# Designing a minibinder for a bacterial 4'-phosphopantetheinyl transferase

The target is a bacterial 4'-phosphopantetheinyl transferase superfamily protein.

Target sequence: MILWQQQASAPLAEALETLARHPELLHPDEIFASDGKARPGPSLAVRGLAKPLLVEALAGQGIELAACQISILPFNAPPEVRLPLALPPGLALHISLSHSGQRVLCLVVLEGRD

Starting binder: MLEERFKELFREGDVESMVKIMKEEFKDPDDLIEALVLVEQVLLEIIGESMKEIWEVKQKAKEAFEKGGVEGFYKYLKEVLEKAKKKQ

Computed backbone of the complex, before any changes:
Amino acid sequence: MILWQQQASAPLAEALETLARHPELLHPDEIFASDGKARPGPSLAVRGLAKPLLVEALAGQGIELAACQISILPFNAPPEVRLPLALPPGLALHISLSHSGQRVLCLVVLEGRD
Amino acid sequence: MLEERFKELFREGDVESMVKIMKEEFKDPDDLIEALVLVEQVLLEIIGESMKEIWEVKQKAKEAFEKGGVEGFYKYLKEVLEKAKKKQ
């Protein structure tokens, strides 16, 4: 069952500006691709938009992590939320990332299972 | 408010109204991701599809837009909703 969900959207320019002012929103693995390729700005911006929602979802479960400790990978394939710890049994954290030429949108879902 | 209305229309099986509302609310191509998230929420919350399946729908919706513009996008989303309705 869905225990918590939130979405956020923003103009792309605003999301990029926020990311420039707060680079700590990104996990190093999101910044530095293992193959050395540059990551697209919109793909980074939407991840920055999602981090506060992920932090809030986890905090509601008593799990305190900084945004930079959470990674949303891979790029160009179905994204997964990766954490430095295992979630309690029966919890799953899901994410959907979308962008158009002028907007970014994310959906964060915390699901509980028996 | 719009999210709850959209889900209620789906439970009633009224895909035509769902598409009409999306077209009325989200005409600008830059706003189409807002229409897409409404469909994602139906697929997730009501149908129970996996995030991978939802991601694939998003990719095909993007392709439909690239091939047929706003018209192609909503034609595809209508097909998605009609198919989902049959799974209920």
């Amino acid at each position: 069952m869905i225990l918590w969900q939130q979405q956020a959207s923003a103009p792309l320019a605003e999301a990029l500006e926020t990311l420039a002012r707060h680079p700590e929103l990104l996990h190093p693995d999101e910044i530095f691709a293992s193959d050395g390729k540059a990551r697209p700005g919109p793909s980074l911006a939407v991840r920055g938009l999602a981090k506060p929602l992920l932090v809030e979802a986890l905090a509601g479960q008593g799990i305190e992590l900084a945004a930079c400790q959470i990674s949303i990978l891979p790029f160009n394939a179905p994204p997964e939320v990766r954490l430095p710890l295992a979630l309690p049994p029966g919890l799953a954290l899901h994410i959907s990332l979308s962008h158009s030429g002028q907007r970014v949108l994310c959906l964060v879902v915390l699901e509980g299972r028996d | 408010m719009l999210e709850e209305r959209f889900k209620e229309l789906f439970r009633e099986g009224d895909v035509e109204s769902m598409v009409k509302i999306m077209k009325e609310e989200f005409k600008d191509p830059d706003d189409l991701i807002e229409a897409l998230v409404l469909v994602e929420q139906v697929l997730l919350e009501i149908i129970g599809e996996s995030m991978k399946e939802i991601w694939e729908v998003k990719q095909k919706a993007k392709e439909a837009f690239e091939k047929g513009g706003v018209e192609g996008f909503y034609k595809y989303l209508k097909e998605v909703l009609e198919k989902a309705k049959k799974k209920q």

All structures and changes in binding described here are predictions, not measurements.

## Binder helices 3 and 4

Problem: Binder Val37 in helix 3 rests on target Leu105, and Trp55 in helix 4 lies against the target's loop residues Ala77 and Pro78. Would Val37Pro with Trp55Tyr be predicted to mature affinity?

Solution: No, predicted affinity erodes sharply. The variant has no reliable docked position, and either replacement could be responsible. The starting binder remains the working design.

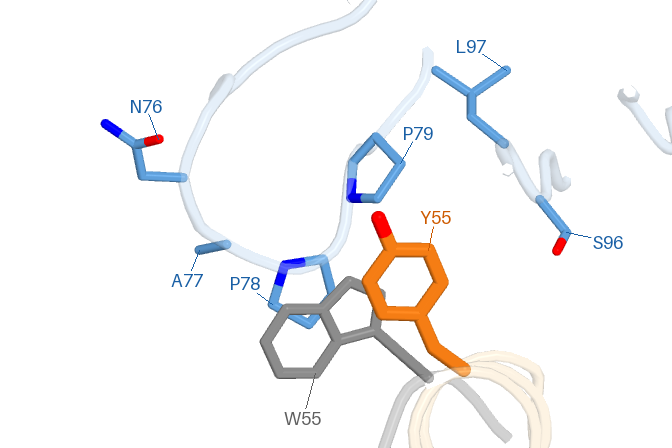
Trp55Tyr near target Ala77, Pro78 and Pro79, with the old side chain gray, the new one orange and target residues blue. Dashes in these pictures mark polar contacts in a single prediction; the text follows the consensus of the predictions, so the two can differ.

Problem: Binder Met51 in helix 4 touches target His94 and Ser96. Would Met51Leu be preferred over the working design?

Solution: No, the working design is predicted to bind far better. The variant finds no dependable fit, perhaps because branched leucine cannot follow this strand as flexible methionine does.

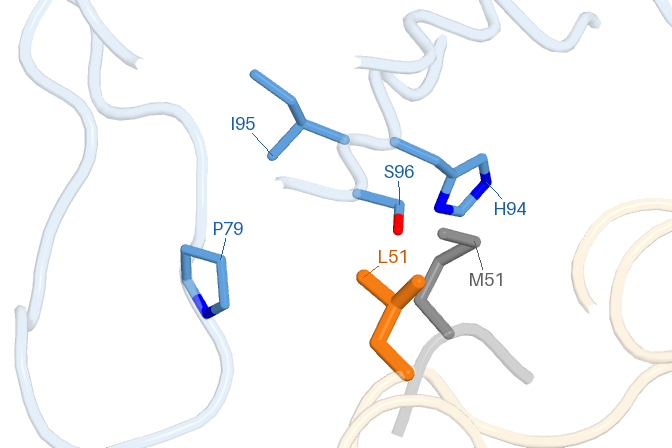
Met51Leu beside target His94 and Ser96.

Problem: Binder Glu34 in helix 3 hydrogen-bonds to target Ser9 and forms a salt bridge with Arg103, while Val37 touches target Leu105. Do Glu34Met and Val37Pro together improve, impair or maintain binding?

Solution: They greatly improve predicted binding, and this becomes the working design. Met34 lies against target Ser9 and Leu105, and Pro37 against Gln7 and Leu105. Covering the hydrophobic leucine may outweigh the lost polar bonds, though neither replacement can be credited alone. Binder Asp30 and Gln41 also lose hydrogen bonds to target Gln102 and Gln7, respectively, and binder Ile33 leaves target Val104.

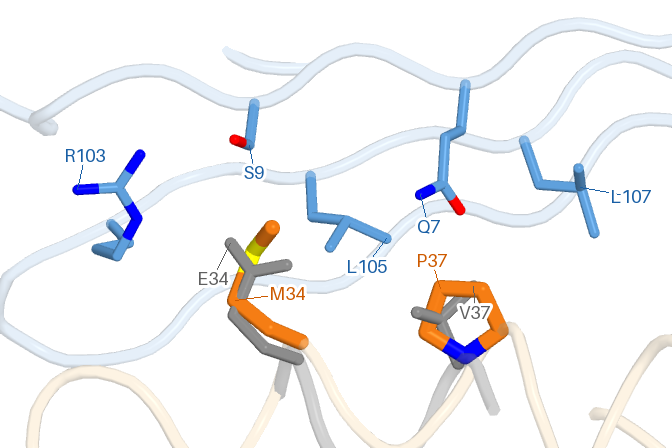
Glu34Met and Val37Pro among target Gln7, Ser9, Arg103 and Leu105.

## The target's strands and neighbouring loop

Problem: In helix 3, binder Ile33 nestles among target Ser98, His99, Arg103 and Leu105, while Leu36 only grazes target Ser98. How does a design with Ile33Glu and Leu36Ala fare?

Solution: It fares far worse in the prediction, with no credible binding arrangement. Glutamate brings charge into a packed site and alanine removes hydrophobic bulk, so either could hurt.

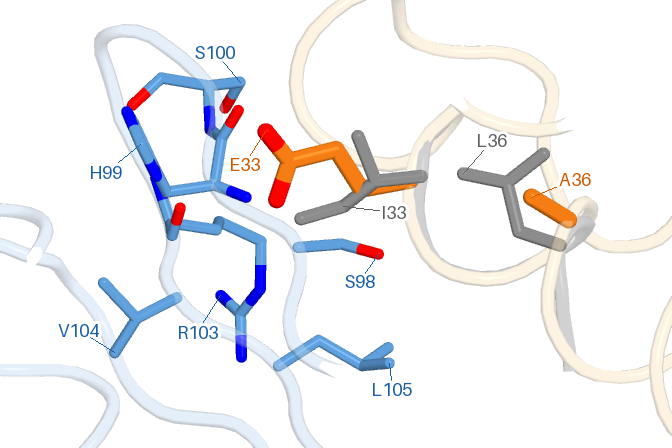
Ile33Glu and Leu36Ala, overlaid on the earlier pose, near target Ser98, His99, Arg103 and Leu105.

Problem: Binder Glu3 in helix 1 brushes target Gln7, and Glu40 in helix 3 hydrogen-bonds to target Ser96. Do Glu3Trp and Glu40Phe make the binder less effective?

Solution: Yes, it is predicted to be much less effective, and its placement becomes uncertain. Phenylalanine cannot keep the bond to the serine, although the bulky tryptophan may also contribute.

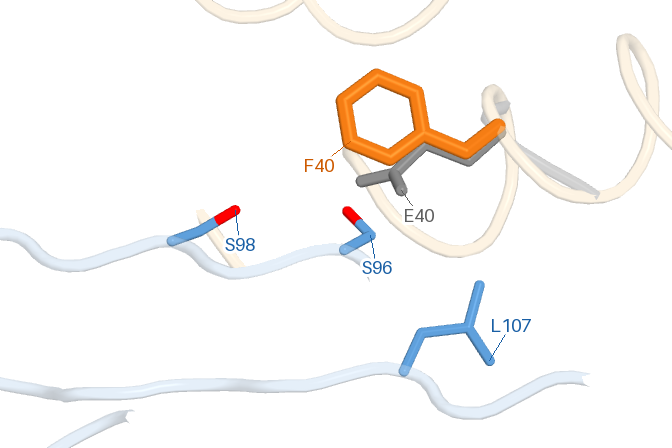
Glu40Phe, overlaid on the earlier pose, near target Ser96, Ser98 and Leu107.

Problem: Binder Glu40 bonds to target Ser96, and Leu44, a helical turn away, meets target Val109. Do Glu40Lys and Leu44Tyr tighten or loosen the modelled complex?

Solution: They loosen it greatly, leaving no trustworthy pose. Lysine reverses the charge and cannot accept a hydrogen bond, while tyrosine may crowd the valine. Their effects cannot be separated.

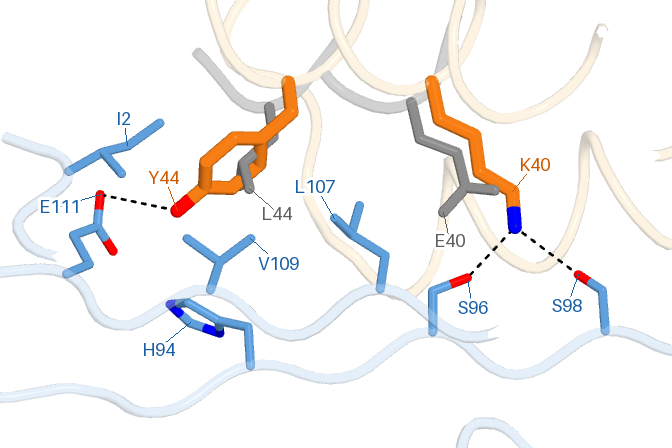
Glu40Lys and Leu44Tyr near target His94, Ser96, Leu107 and Val109.

Problem: Binder Trp55 sits against target Ala77 and Pro78. Would Trp55Tyr alone count as an affinity-maturing change?

Solution: No, predicted affinity falls steeply. Tyr55 keeps those neighbours and adds target Pro79, so the contacts do not explain the loss. Tryptophan's broader ring may cover the loop better. This replacement could also account for the first design's result.

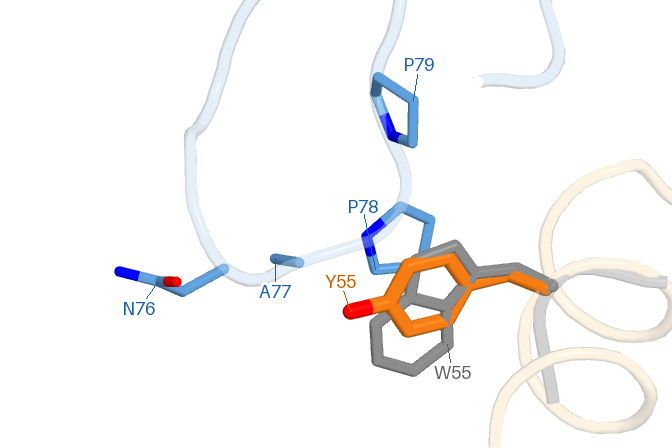
Trp55Tyr beside target Asn76, Ala77, Pro78 and Pro79.

Problem: Binder Leu36 skims target Ser98, and Leu44 contacts target Val109. Would a design with Leu36Glu and Leu44Gly be preferred for engaging the target?

Solution: No, the working design is expected to bind far better. No convincing complex emerges. Both replacements remove a hydrophobic side chain, and glycine may also destabilize helix 3.

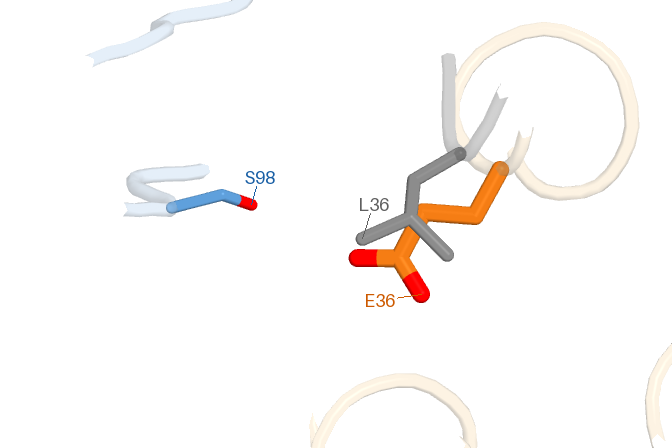
Leu36Glu, overlaid on the earlier pose, beside target Ser98.

## Around target Ser96 to Leu105

Problem: Binder Ile33 fits against target Ser98, His99, Arg103 and Leu105. Does Ile33Leu improve, impair or maintain binding?

Solution: It impairs predicted binding. Leu33 retains target His99, Arg103 and Leu105 but trades Ser98 for Ser100. The two side chains are isomers, so the site probably favors isoleucine's shape, which branches closer to the backbone.

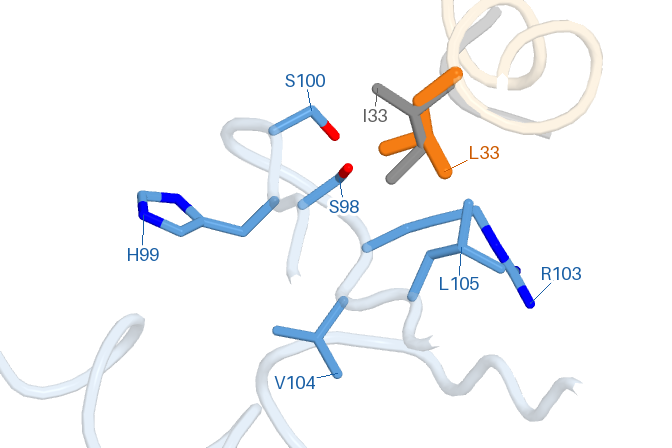
Ile33Leu among target Ser98, His99, Ser100, Arg103 and Leu105.

Problem: Binder Leu36 has only glancing contact with target Ser98. How does Leu36Ala fare by itself?

Solution: It fares far worse, and the model cannot place it reliably. Such a light contact hardly explains this; leucine may instead support the binder's own fold. The earlier loss with Ile33Glu and Leu36Ala therefore cannot be pinned on the glutamate.

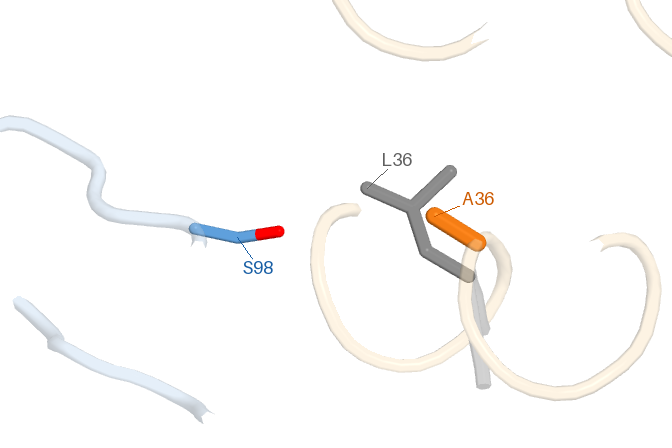
Leu36Ala beside target Ser98.

Problem: Binder Ile33 occupies the patch formed by target Ser98, His99, Arg103 and Leu105. Does Ile33Asn make the binder less effective?

Solution: Yes, far less effective by prediction, with no well-defined docking. The loss exceeds that with leucine, suggesting that this site needs hydrophobic character as well as shape, despite its polar neighbours.

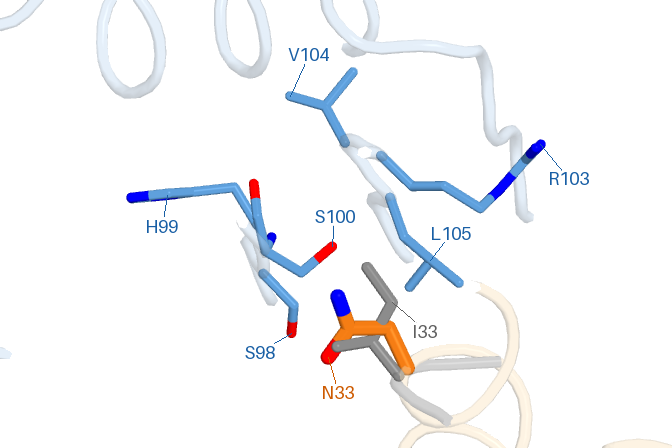
Ile33Asn, overlaid on the earlier pose, near target Ser98, His99, Arg103 and Leu105.

Problem: Binder Glu40 makes a hydrogen bond to target Ser96. Does Glu40Asp tighten or loosen the modelled complex?

Solution: It loosens the complex greatly, and the binding position is left in doubt. Aspartate keeps the charge but is one carbon shorter, so reaching the serine probably matters.

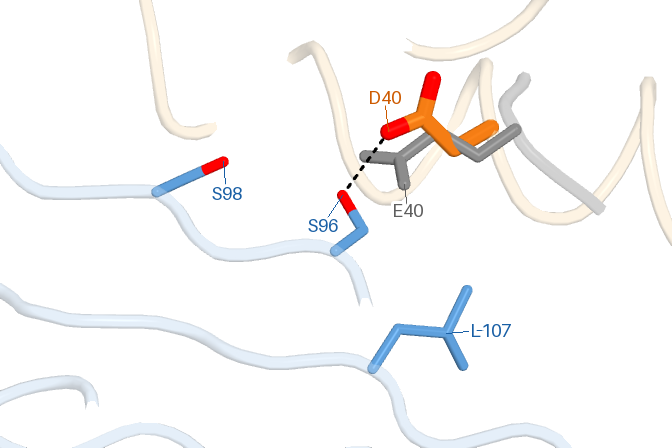
Glu40Asp near target Ser96, Ser98 and Leu107.

Problem: Binder Asp30 in helix 3 leans on target Gln102. Binder Lys58 in helix 4 hydrogen-bonds to target Ser96, Ser98 and the backbone of Leu97. Would Asp30Asn with Lys58Gln be expected to mature affinity?

Solution: No, predicted affinity erodes severely, and no reliable complex forms. Shorter, neutral glutamine may be unable to reproduce lysine's bonds, but Asp30Asn could share the blame.

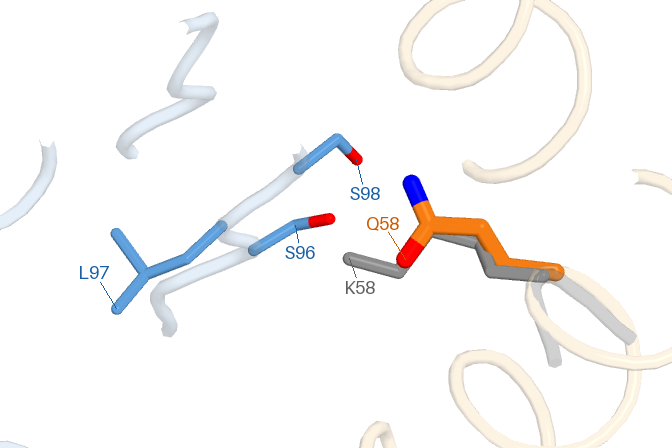
Lys58Gln, overlaid on the earlier pose, near target Ser96, Leu97 and Ser98.

## Target Leu107 and the surrounding strands

Problem: Binder Gln41 in helix 3 makes only faint contact with target Gln5, Gln7 and Leu107. Would Gln41Ile be preferred over the working design?

Solution: Yes, it is predicted to bind far better and becomes the working design. Ile41 settles against target Leu107, plausibly turning a loosely engaged polar position into a hydrophobic contact. Elsewhere, binder Glu3 gains a hydrogen bond to target Gln5, Glu40 now touches target Leu107, and Leu44 reaches target His94.

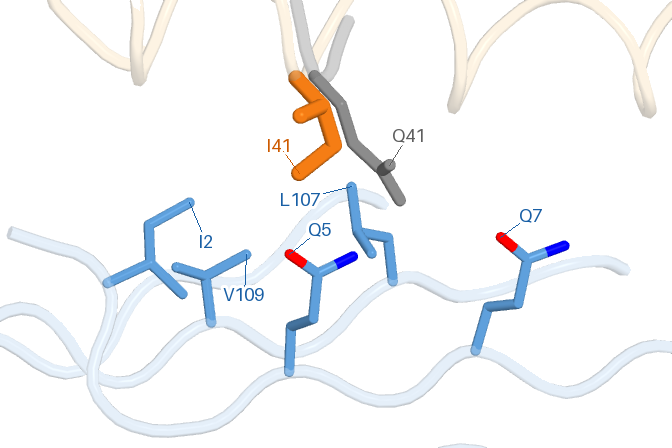
Gln41Ile among target Ile2, Gln5, Gln7 and Leu107.

Problem: Binder Ile33 contacts target Ser98, His99, Arg103 and Leu105, while Leu44 lies against target His94 and Val109. Do Ile33Met and Leu44Arg improve, impair or maintain binding?

Solution: They badly impair predicted binding, and the pose is unresolved. Methionine lacks isoleucine's branching, and arginine puts charge beside a valine. Either may be costly.

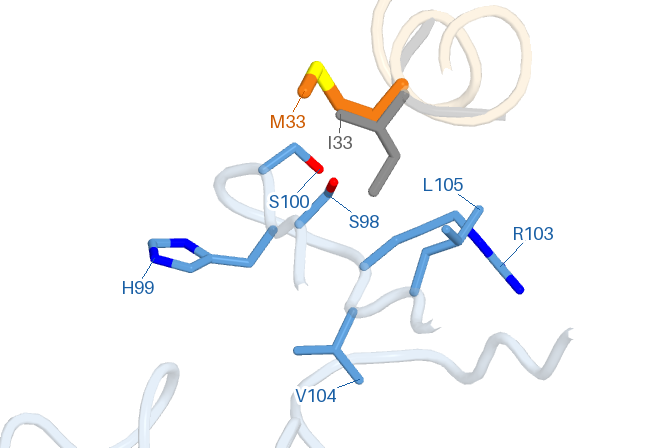
Ile33Met, overlaid on the earlier pose, near target Ser98, His99, Arg103 and Leu105.

Problem: Binder Asp30 touches target Gln102, and Ile33 adjoins target Ser98, His99, Arg103 and Leu105. How does a design with Asp30Arg and Ile33Gln fare?

Solution: It fares far worse, without a dependable modelled fit. A penalty for polar glutamine would agree with Ile33Asn, though the new arginine could also be repelled by target Arg103.

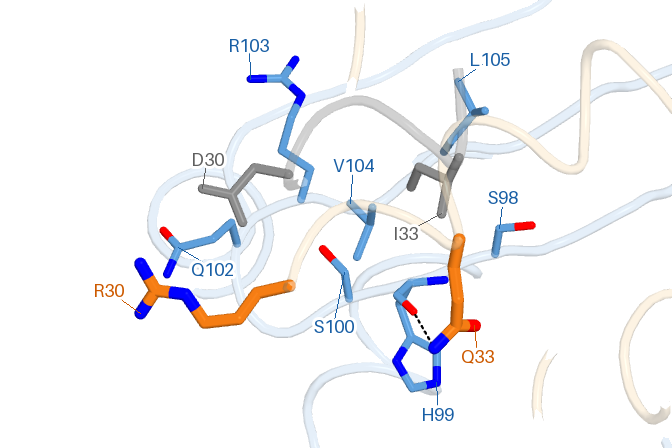
Asp30Arg and Ile33Gln near target His99, Gln102, Arg103 and Leu105.

Problem: Binder Glu3 hydrogen-bonds to target Gln5, while Ser17 in helix 2 has no lasting target contact. Do Glu3Gln and Ser17Gly make the binder less effective?

Solution: No, it is predicted to be more effective, and both replacements enter the working design. Gln3 keeps the bond to target Gln5, which evidently needs no charge, and Gly17 still makes no steady contact. The contacts do not explain the gain or show which replacement supplies it.

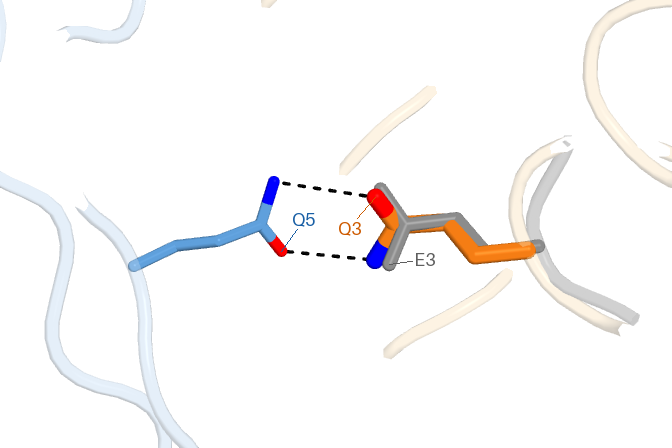
Glu3Gln beside target Gln5.

Problem: Binder Pro37 rests against target Gln7 and Leu105, and Lys58 bonds to target Ser96, Leu97 and Ser98. Do Pro37Trp and Lys58Ile tighten or loosen the modelled complex?

Solution: They loosen it greatly, and no clear binding mode remains. Tryptophan may be too large for proline's space, and isoleucine's side chain cannot form hydrogen bonds. Either could account for the loss.

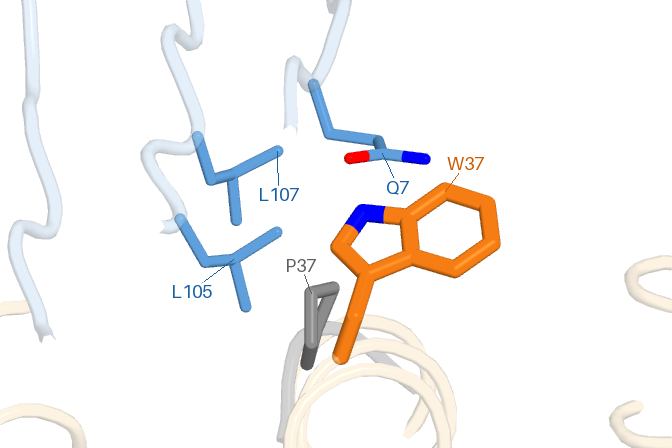
Pro37Trp near target Gln7, Leu105 and Leu107.

## The whole interface

The best design carries Glu3Gln, Ser17Gly, Glu34Met, Val37Pro and Gln41Ile. It is predicted to bind far better than the starting binder, and its interface is modelled with confidence.

Final binder: MLQERFKELFREGDVEGMVKIMKEEFKDPDDLIMALPLVEIVLLEIIGESMKEIWEVKQKAKEAFEKGGVEGFYKYLKEVLEKAKKKQ

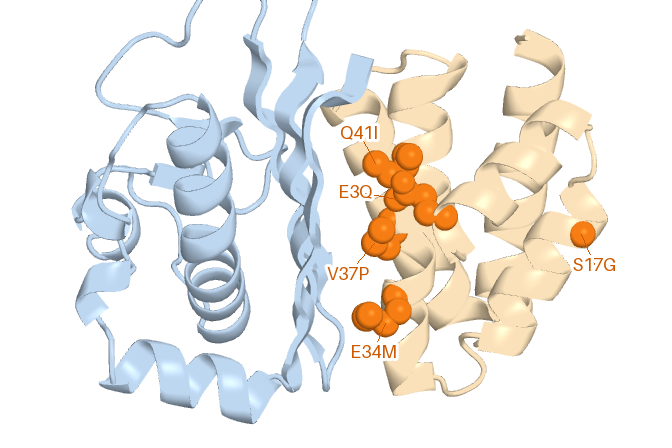
The final complex, with the target pale blue, the binder pale orange and side chains that differ from the start as orange spheres.

The predictions favor a hydrophobic stripe along binder helix 3. Ile33, Met34 and Pro37 gather around target Leu105, Ile41 meets target Ile2 and Leu107, and Leu44 covers target His94 and Val109. On helix 4, they favor flexible Met51 against target His94 and the broad ring of Trp55 against target Ala77 and Pro78.

The favored polar side chains have long reach: binder Glu40 bonds to target Ser96, and Lys58 to target Ser96, Ser98 and the Leu97 backbone. At the edge, binder Gln3 bonds to target Gln5, whereas the original salt bridge to target Arg103 appears dispensable.

The predictions argue against making binder position 33 polar, shortening Glu40, or trimming Leu36 despite its slight contact. Even the conservative Ile33Leu, Met51Leu and Trp55Tyr weaken predicted binding. Keeping Asp30, Leu44 and Lys58 is also favored, though less certainly, because they are replaced only alongside other residues.